Shaping a minibinder against SarZ

The surface this binder covers on SarZ, a helix-turn-helix transcriptional regulator, runs along a helix where lysines and arginines flank nonpolar side chains, and continues into an isoleucine-rich patch. All structures and outcomes described here come from computation, not measurement.

Target sequence: MAKTELKILIGLHRAVNYIDRQSTKIFSEYNLTMGQFAVLEALYHKGDMTIGQVQEKILSSSGTIPLIINNLEKRGYLIRKADSKDKRRCILHITAQGQELIGQVYPRNEARIIELMTHWTDEEKEQLAILLKKFGDEMNGEKD

Starting binder, 64 residues: MTLEELQDELDEVLDDLEDAIDNDASDEDIEEALARVYSVLFKIRIAIFSGGNERDAEDFFRRQ

In silico complex, binder last:
Amino acid sequence: MAKTELKILIGLHRAVNYIDRQSTKIFSEYNLTMGQFAVLEALYHKGDMTIGQVQEKILSSSGTIPLIINNLEKRGYLIRKADSKDKRRCILHITAQGQELIGQVYPRNEARIIELMTHWTDEEKEQLAILLKKFGDEMNGEKD
Amino acid sequence: MTLEELQDELDEVLDDLEDAIDNDASDEDIEEALARVYSVLFKIRIAIFSGGNERDAEDFFRRQ
């Protein structure tokens, strides 16, 4: 068993867990879960989407996205519209109230993520990003 | 379990896996430790998308 590869795996999960814990603290101040934030952020940056498109964007294998959408709709942060091409589908649209919420939460979360990485030089962050991108090259089937 | 409690558990099972590696545990012990990591990761994903309430997520999946 390759000890170095397992330690890299451990390190990646620790880092993501630490970052997510920090973001969740910010989201909770706005009565948002991480999943609710993810749905609203996707609509805010990408515009109107079907439920299937949101699931694909968030890379969720869970069937709980409809529950999140129902909650956000009840709170007035998004609405459902009928899909003109397939009336069995609905299009999700972020409301002005939802846009205002994300406009407050997103910059705070972004600033916290940046703050977490101030121990590293710009060169170290650039090199780490390059190394992590190599996972994407294999997954995308691009030239090694 | 809450998302915070699951995140605490993830750190613990990752520590256990690292300890097993550092102590040259058997392949079976390492596999078992890794399985515990994946179990907690699965629960975390459920908690993230259930609105933060693991009980509601468990009830939802039980009905699926």

The binder's first helix lies along the SarZ helix, and its second reaches the patch. Target residues are always labelled as SarZ or target; all others belong to the binder. Each step makes one or more swaps in the template, meaning the best design so far.

1. Glu9Ala/Tyr38Asn/Ile44Thr gives a predicted gain and becomes the template. Position 9, on the first helix, has no lasting contact either way. On the second helix, Asn38 gives up tyrosine's faint touch on SarZ Leu9, while Thr44 begins to graze SarZ Asn17. Ile48 picks up packing against target Asp20 but loses a backbone hydrogen bond to target Gly35. No single swap can be credited.

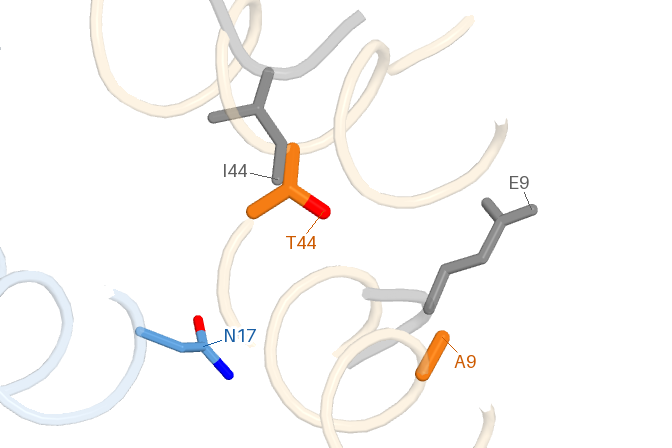
Ile44Thr and Glu9Ala with SarZ Asn17, showing old side chains in gray, new ones in orange and target residues in blue. Only one of the repeated predictions is pictured each time, with dashes for its possible hydrogen bonds; some don't hold up in repeat predictions, and the text doesn't count them.

2. With Leu10Glu, computed binding goes down. Either side chain rests against SarZ Asn17, but nearby Gln7 loses its hold on that residue, and Leu3 leaves SarZ Thr24. A charge here may unsettle the start of the first helix.

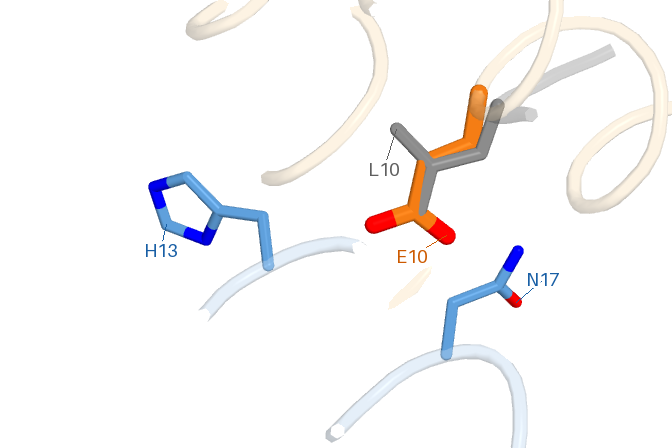
Leu10Glu beside SarZ His13 and Asn17.

3. Phe49Tyr leaves predicted binding about level, so the template stays. On the second helix, phenylalanine nestles against SarZ Gly35, Ile58, Thr64 and Ile68. Tyrosine, with its added hydroxyl, lies against SarZ Met34 and Gly35, keeping the hydrogen bond to target Thr33 but not the one to target Gly35.

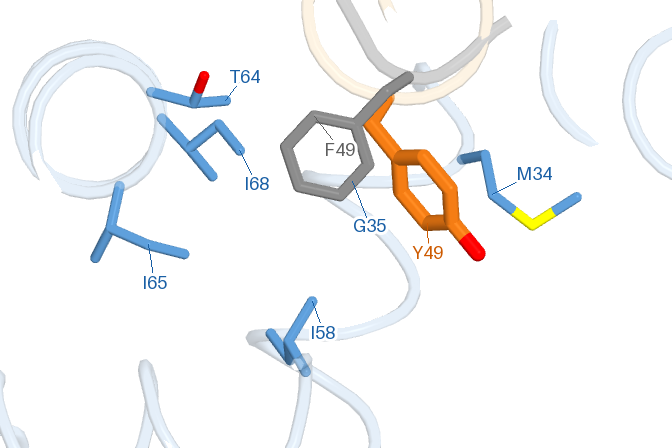
Phe49Tyr among SarZ Met34, Gly35, Ile58, Thr64 and Ile68.

4. Gln7Lys/Leu17Ser/Ile21Leu is far less likely to bind, by the model. In the template, Gln7 hydrogen-bonds with SarZ Asn17 and Arg21, Leu17 covers SarZ Ile10, and Ile21 meets SarZ Lys3 and Leu6. The variant cannot be placed reliably, so its contacts cannot tell these first-helix swaps apart.

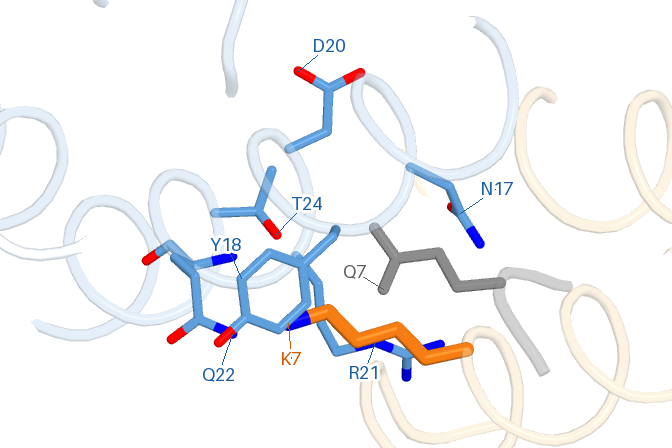
Gln7Lys near SarZ Asn17, Asp20 and Arg21, with the variant laid onto the earlier design's pose.

5. Gln7Lys alone brings a large predicted loss. Again no dependable pose emerges, so this swap could account for the previous result. Lysine probably disrupts glutamine's hydrogen bonding while bringing a positive charge close to SarZ Arg21.

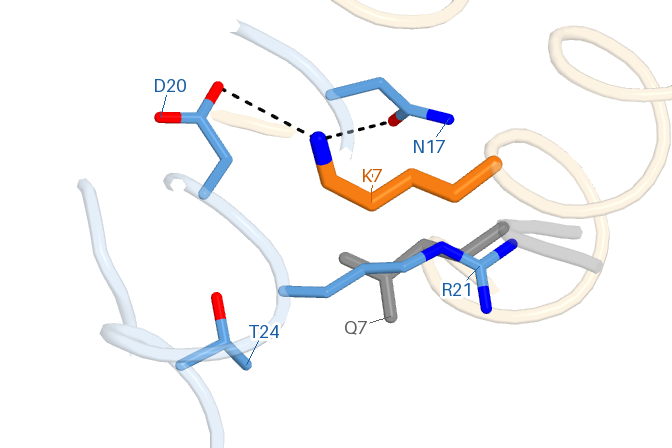
Gln7Lys with SarZ Asn17, Asp20, Arg21 and Thr24.

6. Leu3Glu/Leu14Glu/Phe49His is far inferior by the score, and its placement is uncertain. Before the swaps, Leu3 leans on SarZ Thr24, Leu14 sits among SarZ Ile10, His13 and Arg14, and Phe49 occupies the isoleucine patch. Burying polar groups at these sites is plausibly costly, though each swap's share is unknown.

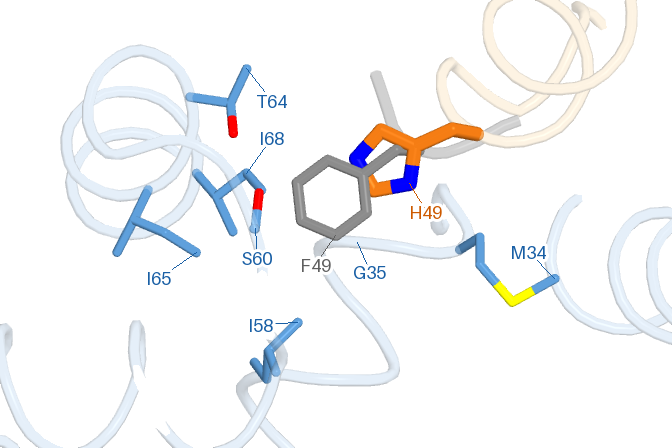
Phe49His among SarZ Gly35, Ile58, Ile65 and Ile68.

7. Leu3Phe/Leu10Tyr/Glu18Gln is predicted to weaken binding sharply. Larger rings replace the leucines facing SarZ Thr24 and Asn17, and neutral glutamine cannot reproduce Glu18's salt bridge to SarZ Arg14. With no trustworthy pose, crowding and lost charge both remain possible causes.

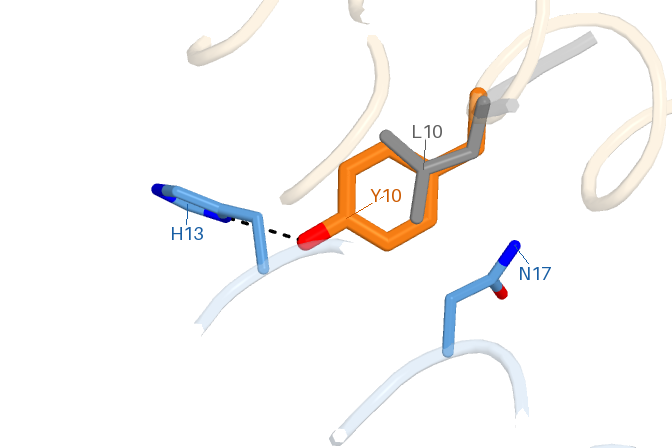
Leu10Tyr beside SarZ His13 and Asn17.

8. For Asp11Gly/Asp15Arg/Ile48Lys, computed binding goes down steeply. Gly11 forfeits a hydrogen bond to SarZ Asn17 and a salt bridge to SarZ Arg21, which also loses its hydrogen bond with Gln7. Arg15 merely brushes SarZ Arg14, formerly a salt-bridge partner. Lys48 does form a new bridge to target Asp20, but the first-helix losses, perhaps compounded by glycine's flexibility, appear to outweigh it.

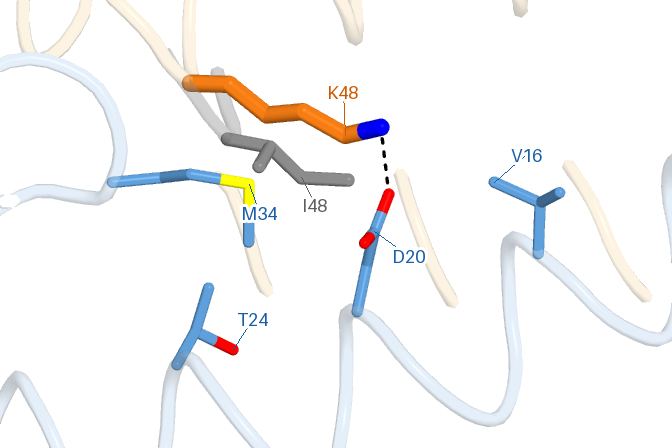
Ile48Lys with SarZ Val16, Asp20, Thr24 and Met34.

9. Asp15Glu/Leu17Ile/Asp22Thr produces a large predicted loss. Glu15 keeps its charge, yet the longer side chain no longer bridges to SarZ Arg14, and Thr22 drops the bridge to SarZ Lys7. Ile17 still covers target Ile10. Elsewhere, Ile21 gains packing with target Lys7 while Gln7 loses it with target Asn17. The missing charge pairs are the likeliest explanation.

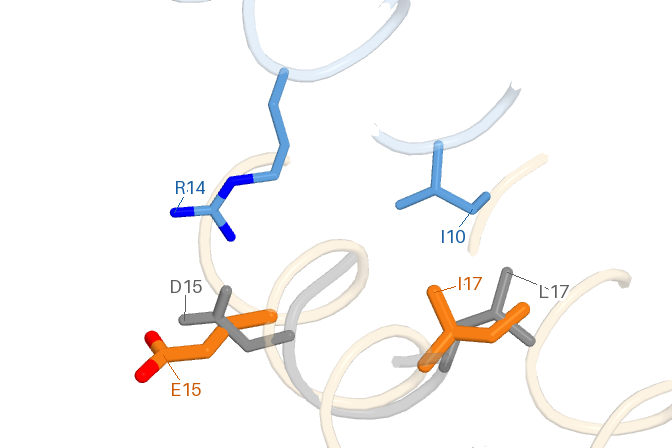
Leu17Ile and Asp15Glu opposite SarZ Ile10 and Arg14.

10. Leu14Met/Asp15Glu/Ala25His is much less likely to bind, by the model, which finds no convincing pose. The swaps alter the leucine seated among SarZ Ile10, His13 and Arg14, the aspartate paired with that arginine, and a loop residue grazing SarZ Met1. Asp15Glu recurs from the previous step, making it a suspect without isolating it.

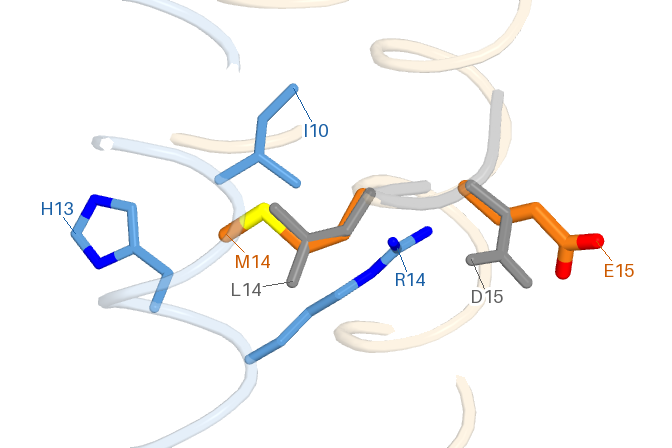
Leu14Met and Asp15Glu with SarZ Ile10, His13 and Arg14.

11. With Ile48Val, computed binding goes up, and the swap joins the template. Valine, one carbon smaller, preserves the packing against SarZ Asp20 and Met34 and the backbone hydrogen bond to the latter. It may fit more comfortably, but the unchanged contacts do not explain the gain.

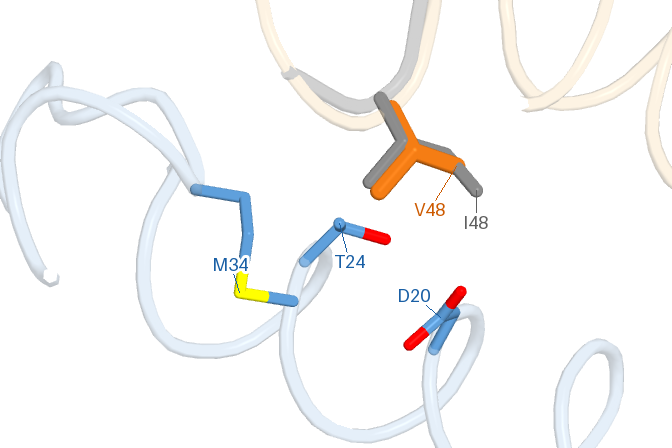
Ile48Val beside SarZ Asp20, Thr24 and Met34.

12. Leu10Tyr/Ile21Leu/Leu41Ala is superior by the score, and all three swaps carry forward. Tyr10 still meets SarZ Asn17 and adds both packing and a hydrogen bond with SarZ His13. On the second helix, Ala41 mostly withdraws from that histidine as Val37 comes into contact. Leu21 stays against target Leu6 and trades packing with target Lys3 for a backbone hydrogen bond. The small alanine may make room for tyrosine, which had different companions in step 7, but that pairing is not tested by itself.

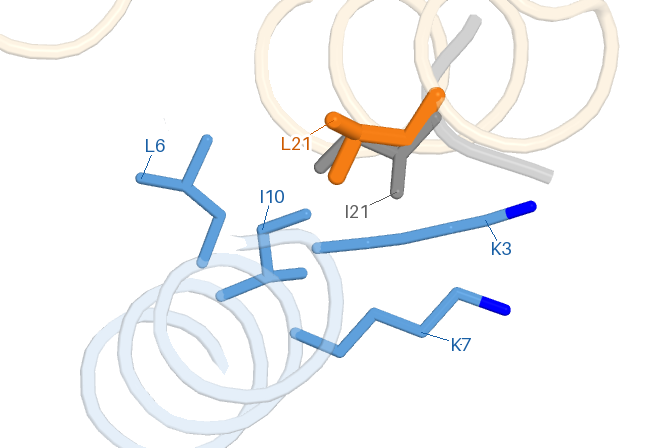
Ile21Leu among SarZ Lys3, Leu6, Lys7 and Ile10.

13. Phe60Tyr makes little difference to computed binding and is not kept. In the template, this third-helix phenylalanine has no persistent contact. Tyrosine lies against SarZ Gly63, Thr64 and Leu67 and hydrogen-bonds to that glycine's backbone, showing that added contacts need not improve a prediction.

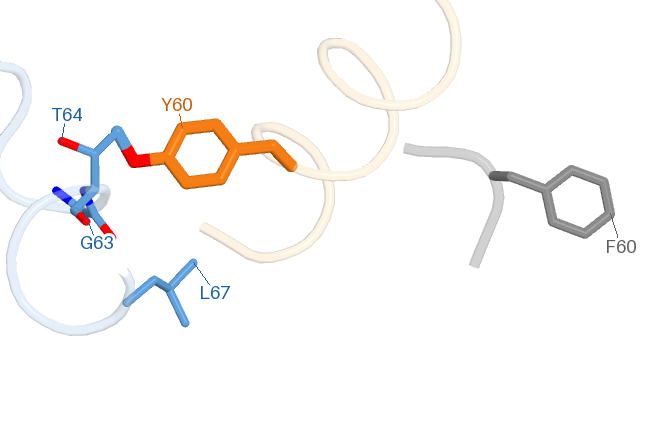
Phe60Tyr near SarZ Gly63, Thr64 and Leu67, with the old binder laid onto the new pose.

14. Leu21Val/Ala57Val/Phe60Tyr scores about even, leaving the template unchanged. Val21 loses the hydrogen bond to SarZ Lys3 but fits against SarZ Lys3, Leu6 and Lys7, while Glu18 gains contact with SarZ Ile10. On the third helix, position 57 stays clear of the target and Tyr60 meets target Thr64.

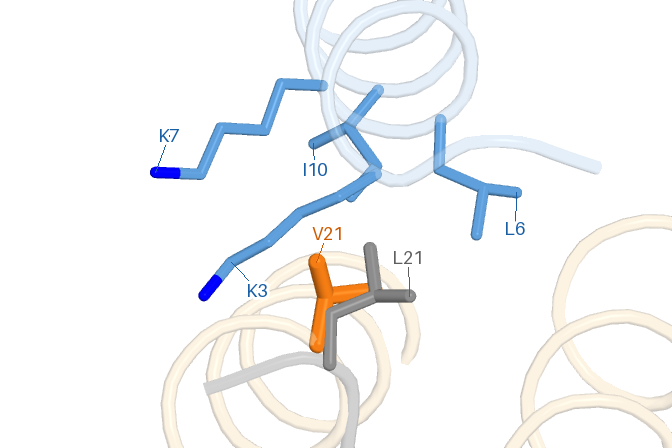
Leu21Val with SarZ Lys3, Leu6, Lys7 and Ile10.

15. Leu14Ile/Leu21Tyr/Glu58Asp is predicted to weaken binding. Ile14 keeps SarZ His13 and Arg14 but loses SarZ Ile10, which Glu18 now contacts. Tyr21 spreads over target Lys3, Leu6 and Lys7, hydrogen-bonding to the backbone of the first, while Asp22 loses its bridge to target Lys7. Asp58, on the third helix, only skims target Leu67. Poorer packing at 14 or excess bulk at 21 could be responsible.

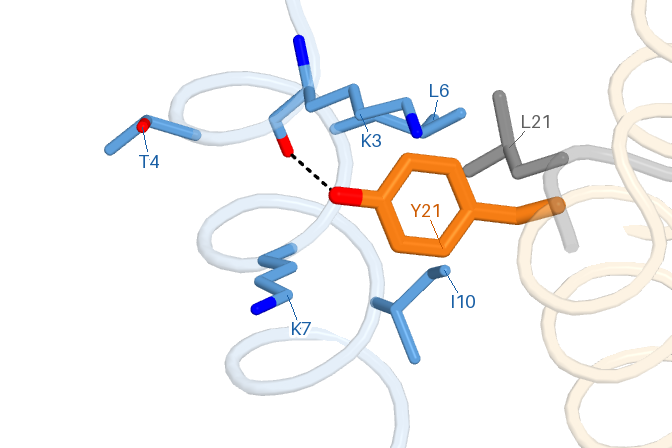
Leu21Tyr among SarZ Lys3, Leu6, Lys7 and Ile10.

16. Glu4Met/Leu21Phe/Phe49Tyr is inferior by the score. Position 4 scarcely reaches SarZ Arg21 in either form. Phe21 retains SarZ Leu6 but loses the hydrogen bond to SarZ Lys3, and Tyr49 gains target Met34 while leaving target Ile65 and Ile68. Since Phe49Tyr was neutral in an earlier template, suspicion leans toward the ring at 21.

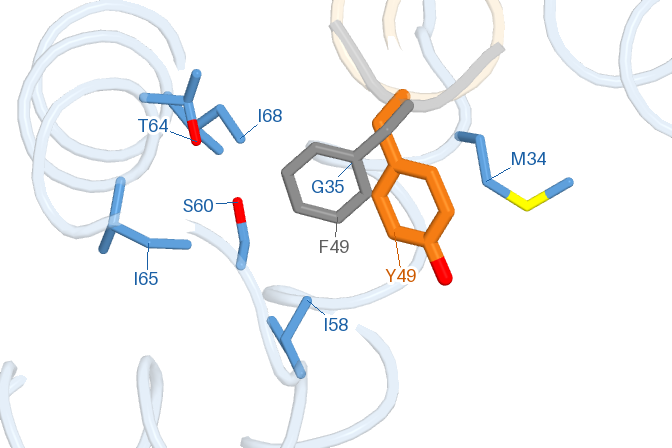
Phe49Tyr with SarZ Met34, Gly35, Ile58, Ile65 and Ile68.

The best design overall is the template from step 12, carrying Glu9Ala/Leu10Tyr/Ile21Leu/Tyr38Asn/Leu41Ala/Ile44Thr/Ile48Val. By the model, it is far more likely to bind than the starting design, and its interface is predicted with confidence.

Final sequence: MTLEELQDAYDEVLDDLEDALDNDASDEDIEEALARVNSVAFKTRIAVFSGGNERDAEDFFRRQ

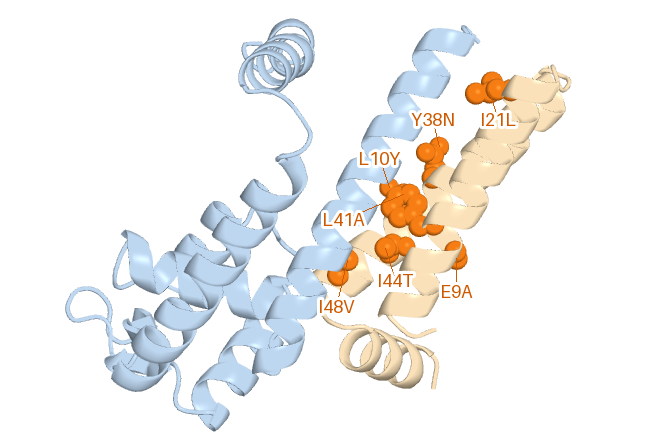
The final complex, with SarZ in pale blue, the binder in pale orange and side chains that differ from the start as orange spheres.

Against SarZ, the predictions favor an acidic stripe matching the target's basic helix. Asp8 and Asp11 pair with SarZ Arg21, Asp15 and Glu18 with SarZ Arg14, Asp22 with SarZ Lys7, and Asp24 with SarZ Lys3. Alongside it, they favor glutamine at 7, leucines at 14 and 17 over SarZ Ile10, an aliphatic residue at 21, and Tyr10 against SarZ His13 in the company of Ala41. On the second helix, valine is preferred to isoleucine at 48, and either phenylalanine or tyrosine serves at 49.

The clearest things to avoid are lysine at 7 and glutamate at 10, each tested alone. Combined swaps also argue, less directly, against removing the stripe's acids, lengthening Asp15, putting charges in place of packed leucines, or placing an aromatic ring at 21.